# A nanobody interface on a Roadblock/LAMTOR2 domain

## The target and its site

The target is a Roadblock/LAMTOR2 domain-containing protein from the Lymnaeoidea snails, and the sequence used may be a single domain of it.

Target sequence: MADDMLRSSLECLLEMLLQRGKVSQAFVATVQGEILAKTSGLHVKEQDVMTIVCCLTSSYQGVTRITLFTIAYQCFKLVQSSTLVGRADNSIFVALQGKQTIIVGFAHPSFPGSCIREIQELSQALSQRGL

The binder is a nanobody of 123 residues, numbered sequentially along the chain and not by an antibody scheme.

Starting sequence: QVQLVESGGGLVQAGGSLRLSCAASGSISSFFRMGWYRQAPGKERELVAAIIGGTTTYYADSVKGRFTISRDNAKNTVYLQMNSLKPEDTAVYYCNFFAVLEGPNDIQAYPYWGKGTPVTVSS

Backbone model:
Amino acid sequence: MADDMLRSSLECLLEMLLQRGKVSQAFVATVQGEILAKTSGLHVKEQDVMTIVCCLTSSYQGVTRITLFTIAYQCFKLVQSSTLVGRADNSIFVALQGKQTIIVGFAHPSFPGSCIREIQELSQALSQRGL
Amino acid sequence: QVQLVESGGGLVQAGGSLRLSCAASGSISSFFRMGWYRQAPGKERELVAAIIGGTTTYYADSVKGRFTISRDNAKNTVYLQMNSLKPEDTAVYYCNFFAVLEGPNDIQAYPYWGKGTPVTVSS
Repeated sequence: MADDMLRSSLECLLEMLLQRGKVSQAFVATVQGEILAKTSGLHVKEQDVMTIVCCLTSSYQGVTRITLFTIAYQCFKLVQSSTLVGRADNSIFVALQGKQTIIVGFAHPSFPGSCIREIQELSQALSQRGL
Repeated sequence: QVQLVESGGGLVQAGGSLRLSCAASGSISSFFRMGWYRQAPGKERELVAAIIGGTTTYYADSVKGRFTISRDNAKNTVYLQMNSLKPEDTAVYYCNFFAVLEGPNDIQAYPYWGKGTPVTVSS
């Protein structure tokens, strides 16, 4: 099916992303909340996606707290980009909104810059496919 | 709290039309996403149509050109106009709204669901 081929393609891209060693878990979703692909063992729900979308599209530019998987993240938006960074004691996430998708990656707090760069590169690849 | 009430379902012949409505009651006045899911017997629930952020509409490929989602800005009410209905559209249709819940410097999207309204399209 066409949806199965897209999911398989995205899962392959996520596997390649994890093998680079800067991102430990990731998912791709639509802006309406549908999870298109995720790494094995990640328990992301539609509500989590919609919370991230809500935060990304808000006009508020200060520090905001969101909770994912029972972990509270202190979050801020990168200036002049559609990027949200969340920090907690043992985890960071980077969420980047494209035209049709949201890409979210998780990493250890020791690698925030590398995580951001990896997610930005994946977003560019998806954008070239119209995502 | 929020309660969602669907109406407008029923039995219709193929090629016919139905208009579903969903009204939200309660103290919450801000919904980030308002939309409709459906679930046919033996199948997984699927998102049919949604309005996101007040301006962006989404439609599943199977309903594009036949279904139209709209809202009443003066009320927390959403409509699904379903035209050119096919037997494959037979399902229970569920209203689903995501509210924006805010605390001090917190943000969360929270889903509310209706109980569902059955739609049967006969051939």

The site centres on a target helix bearing Glu46, Gln47, Met50, Thr51, Val53, Cys54 and Thr57. It also takes in a loop around the target's Gln32 and a strand that includes its Thr64 and Arg65. All structures and binding outcomes described here come from computation, not measurement. Each round mutates the current lead, the best design so far, and is judged against it.

## The helix around Glu46 and Met50

The first round tests F98L in the starting design. The binder's Phe98, in CDR3, rests against the target's Glu46, Gln47 and Met50. The variant is far less likely to bind, by the model, and is dropped. No reliable pose emerges, but leucine is smaller and not flat, so it probably cannot cover the helix as the ring does.

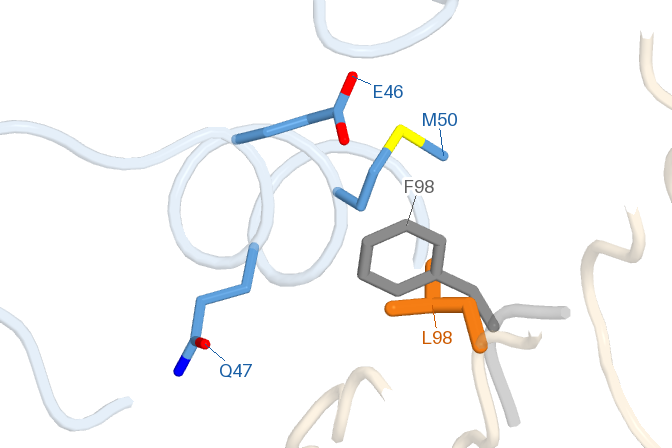
F98L beside the target's Glu46, Gln47 and Met50, with the old side chain in gray, the new one in orange and target residues in blue. Throughout, dashed lines are the polar contacts of just the one model drawn; the text counts only contacts that most of the models share.

Round 2 makes R33Y in CDR1. The binder's Arg33 forms a salt bridge with the target's Glu46, hydrogen-bonds to the backbone of its Gln32 and lies against its Met50. The mutation is predicted to weaken binding and is not kept. Tyrosine retains only the Met50 contact, and the binder's framework Tyr37 also loses its hydrogen bond to Glu46. A neutral ring seems a poor substitute for a positive charge beside this carboxylate.

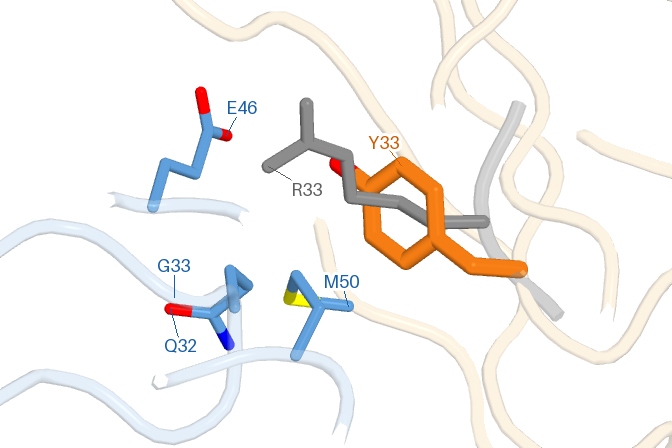
R33Y with the target's Gln32, Gly33, Glu46 and Met50.

Round 3 combines Y58N, A109Y and Y110S. The binder's Tyr58, in CDR2, contacts the target's Gln32. In CDR3, Ala109 sits on the target's Met50 and Thr51, with backbone hydrogen bonds to Gln47 and Thr51, while Tyr110 only grazes Gln47. The set is predicted to impair binding severely and is discarded. The model cannot place the variant with confidence. Crowding at binder position 109 is plausible, though this round cannot separate the mutations.

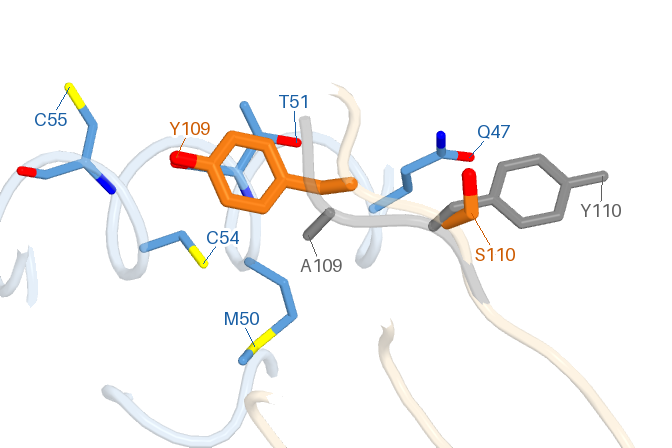
A109Y and Y110S, laid onto the earlier design's pose, near the target's Gln47, Met50, Thr51, Cys54 and Cys55.

## CDR1 and CDR3 near Cys54

Round 4 makes A109V alone, replacing the methyl group that faces the target's Met50 and Thr51. This is predicted to strengthen binding, and the variant becomes the current lead. Valine keeps both packing contacts and the backbone hydrogen bond to Gln47, loses the one to Thr51, and now reaches the target's Cys54. Its short nonpolar branch probably fills space that alanine leaves empty.

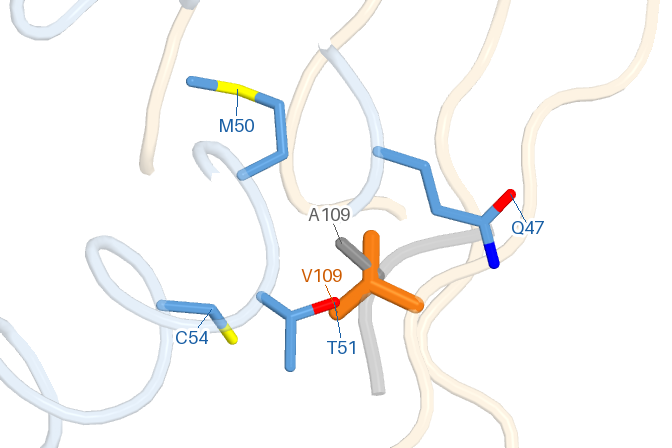
A109V with the target's Gln47, Met50, Thr51 and Cys54.

In round 5 the mutations are F32Q, D106W and V109L. The binder's Phe32, in CDR1, covers the target's Met50, Val53 and Cys54. In CDR3, Asp106 forms a salt bridge with the target's Arg65, and Val109 sits on the helix. By the model, the variant is less likely to bind, so the lead stands.

The new glutamine touches only Cys54, tryptophan lies against Arg65 without pairing its charge, and leucine keeps valine's packing but not its hydrogen bond. The binder's Ile107 loses its hold on the target strand, while its Val100 and Glu102 meet the target's Tyr60 and its Asn105 bonds to the backbone of Thr64. CDR3 appears to shift, and any of the mutations could carry the cost.

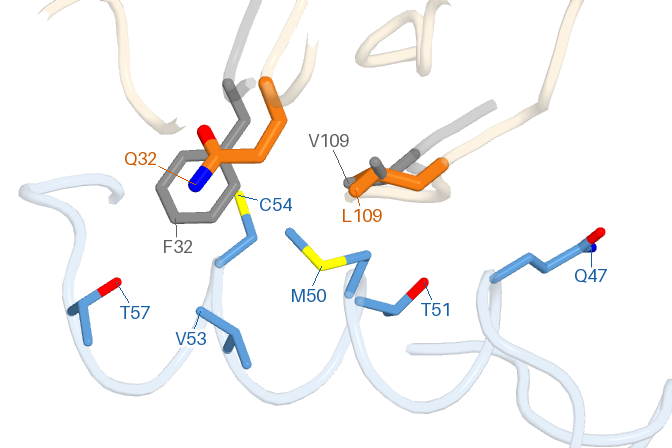
V109L and F32Q with the target's Gln47, Met50, Thr51, Val53, Cys54 and Thr57.

Round 6 introduces F32S, V100P and Y110K. Besides the binder's Phe32 on the helix, these alter Val100 and Tyr110, which only brush the target's Cys54 and Gln47, respectively. The combination is predicted to impair binding and is set aside. Serine hydrogen-bonds to the backbone of the target's Met50 and touches Cys54, proline also meets Cys54, and lysine finds no lasting partner. Small gains elsewhere may not repay the lost nonpolar cover over Met50 and Val53.

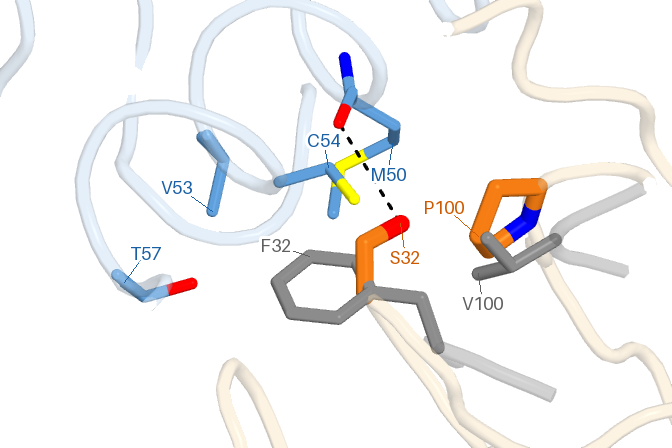
F32S and V100P with the target's Met50, Val53, Cys54 and Thr57.

Round 7 tests V109Y, where the binder's valine contacts the target's Met50, Thr51 and Cys54. The mutation is predicted to weaken binding greatly, and valine stays. No dependable pose is found. The space probably accommodates a small branched side chain but not an aromatic ring, which could also account for round 3.

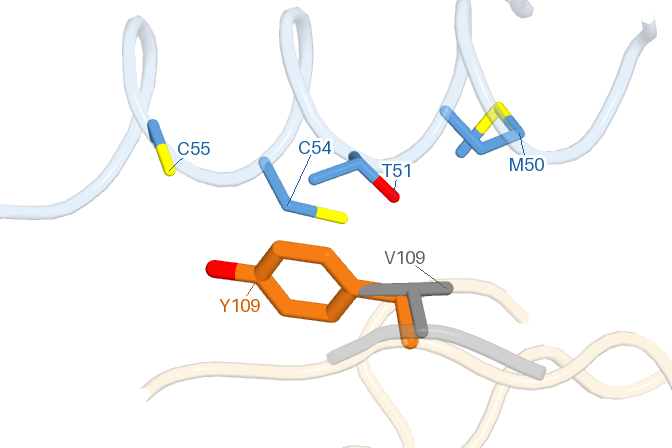
V109Y with the target's Met50, Thr51, Cys54 and Cys55.

## The Gln32 loop, the helix and the Arg65 strand

Round 8 brings together R33L, Y58Q and F98L. The binder's Arg33 pairs with the target's Glu46, its Tyr58 leans on the target's Gln32, and its Phe98 covers the start of the helical patch. The model finds this variant much less likely to bind, and it is rejected. The nanobody takes a different pose, with Leu33 on the target's Met50 and Cys54, Leu98 on Thr51 and Cys54, and Gln58 scarcely in contact. In line with rounds 1 and 2, the charge and the ring may help fix its orientation.

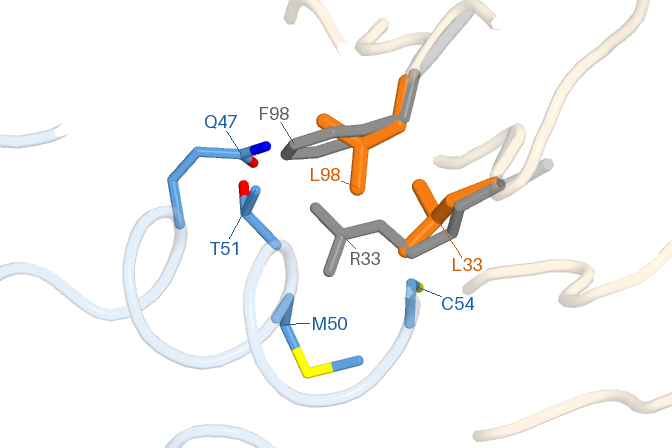
F98L and R33L, with the old binder laid onto the new pose, near the target's Gln47, Met50, Thr51 and Cys54.

Round 9 makes F32Y, R33N and D106W. The binder's Phe32 lies on the helix, while its Arg33 and Asp106 pair with the target's Glu46 and Arg65. These mutations are predicted to impair binding heavily and go no further. The pose is too uncertain for contacts to be read. Removing the charge pairs on both sides of the site is a likely cause, though the tyrosine hydroxyl may contribute.

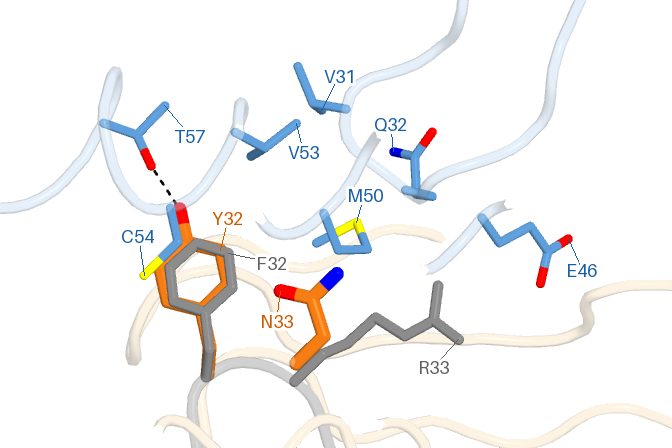
F32Y and R33N with the target's Val31, Gln32, Glu46, Met50, Val53, Cys54 and Thr57.

In round 10, I52R and Y58I replace CDR2 residues that touch the target's Gln32, and F98M replaces the ring over its Glu46, Gln47 and Met50. The set is predicted to weaken binding sharply, leaving the lead unchanged. Isoleucine still meets Gln32, but arginine only skims the target, and methionine contacts Met50 alone. The binder's Asp106 also loses its salt bridge, and the hydrogen bond from its Val109 moves from Gln47 to Thr51. Reduced coverage at position 98 is a reasonable suspect, though it is not isolated here.

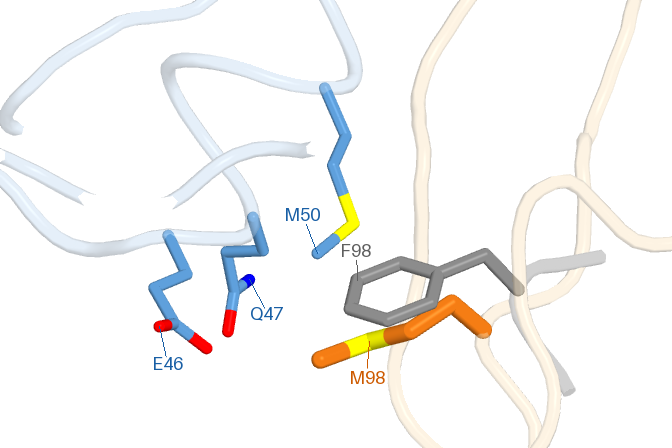
F98M with the target's Glu46, Gln47 and Met50.

Round 11 combines Y58E, F98L and I107L. The binder's Tyr58 and Phe98 lie on the target loop and helix as before. Its Ile107, in CDR3, contacts the target's Cys54, Cys55 and Thr64 and bonds backbone to backbone with Arg65. The variant is far less likely to bind, by the model, and is abandoned without a credible pose. F98L has a similar effect alone, so little can be inferred about the other mutations.

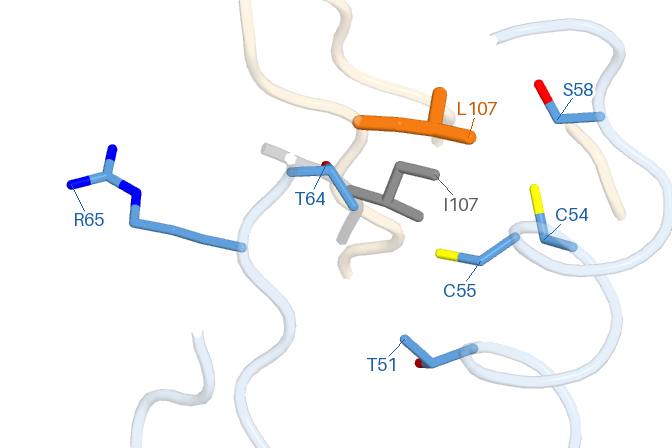
I107L with the target's Thr51, Cys54, Cys55, Ser58, Thr64 and Arg65.

## The helix and its margins

Round 12 makes F32L, G53R and Y110L. The binder's Phe32 covers the target's Met50, Val53 and Cys54, its Gly53 in CDR2 has no stable contact, and its Tyr110 grazes Gln47. Together they are predicted to improve binding, and all pass into the current lead.

The binder's Arg53 now hydrogen-bonds to the backbone of the target's Cys54 and to Thr57, against which it also packs. Leu32 keeps Met50 and Cys54, Leu110 remains marginal, and the binder's Arg33 gains packing against the target's Gln32. A long hydrogen-bond donor reaching the far end of the helix is an attractive explanation, but G53R is not tested alone.

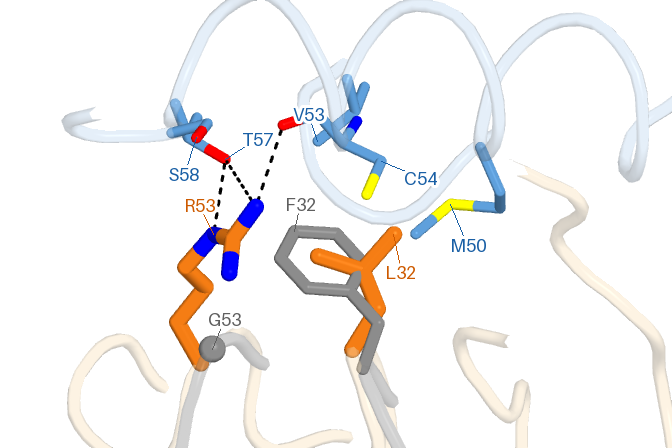
F32L and G53R with the target's Met50, Val53, Cys54, Thr57 and Ser58.

Round 13 tries S30G in CDR1 with G103D and Q108D in CDR3, all at binder positions without steady target contact. They are predicted to weaken binding and are not retained. The new residues also stay clear of the target, although the binder's Asn105 gains a hydrogen bond to the target's Tyr60. The contacts do not explain the result.

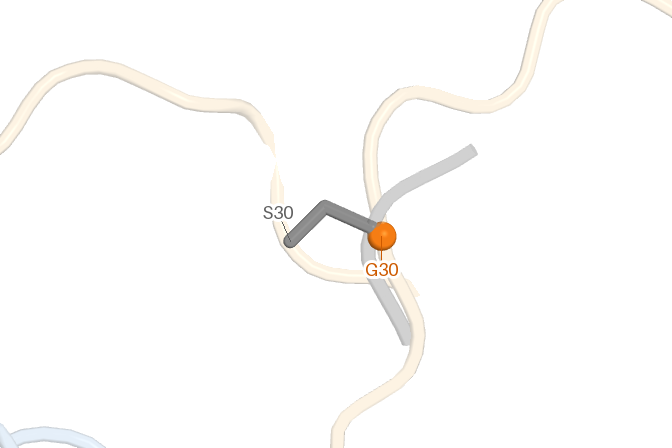
S30G, with no target residue near enough to be drawn.

Round 14 makes T56I in CDR2 with P104G and Q108D in CDR3, again replacing binder residues that lack a stable contact. This variant is more likely to bind, by the model, and takes over as the current lead. Ile56 lightly touches the target's Val31, the other new residues remain free, and the binder's Arg33 loses its extra packing on Gln32. These small differences do not account for the gain, which might reflect loop flexibility. Q108D occurs with opposite outcomes here and in round 13, so its own effect is unknown.

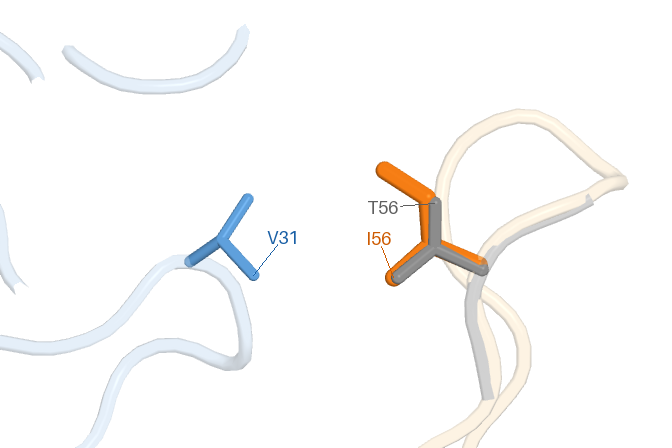
T56I beside the target's Val31.

Round 15 tests L32F, F98W and P111D. The binder's Leu32 contacts the target's Met50 and Cys54, its Phe98 covers Glu46, Gln47 and Met50, and its Pro111 in CDR3 rests on Gln47. The mutations are predicted to impair binding, and the lead is kept. Phenylalanine and tryptophan touch the same residues as their predecessors, but aspartate makes no lasting contact. The binder's Arg33 and Tyr37 both lose their bonds to the target's Glu46, and its Ile52 moves from Gln32 to Thr57. The larger ring or the added negative charge may disturb the network around Glu46.

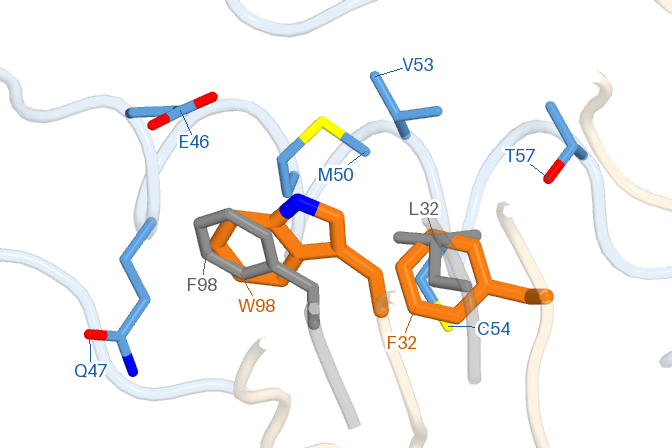
F98W and L32F with the target's Glu46, Gln47, Met50, Val53, Cys54 and Thr57.

## The interface as a whole

The best design is the lead from round 14, carrying F32L, G53R, T56I, P104G, Q108D, A109V and Y110L. By the model, it is far more likely to bind than the starting nanobody, and its interface is predicted with confidence.

Final sequence: QVQLVESGGGLVQAGGSLRLSCAASGSISSFLRMGWYRQAPGKERELVAAIIRGTITYYADSVKGRFTISRDNAKNTVYLQMNSLKPEDTAVYYCNFFAVLEGGNDIDVLPYWGKGTPVTVSS

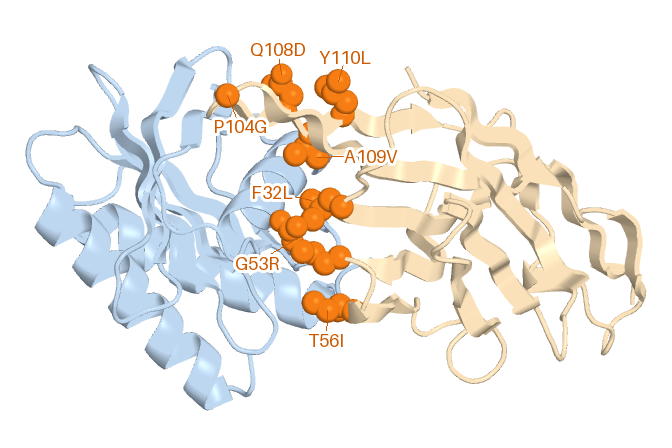
The final complex, with the target in pale blue, the binder in pale orange and side chains that differ from the start as orange spheres.

The predictions favor well-fitted nonpolar cover of the target helix around Met50 and Cys54. The clearest evidence supports phenylalanine at binder position 98 and the small branched valine at 109, with leucine suitable at 32. Beside this patch they favor the binder's Arg33 paired with the target's Glu46, supported by framework Tyr37.

Less directly, they favor arginine at binder position 53, reaching the target's Thr57. The best design also keeps Asp106 paired with the target's Arg65, backbone bonds from Asn105 and Ile107 to that residue, and the binder's Leu47, Ile52 and Tyr58 against the target's Gln32.

The predictions argue against leucine at binder position 98, tyrosine at 109 and loss of the positive charge at 33. Polar residues at 32 and tryptophan at 106 also look unfavorable, although these appear only alongside other mutations.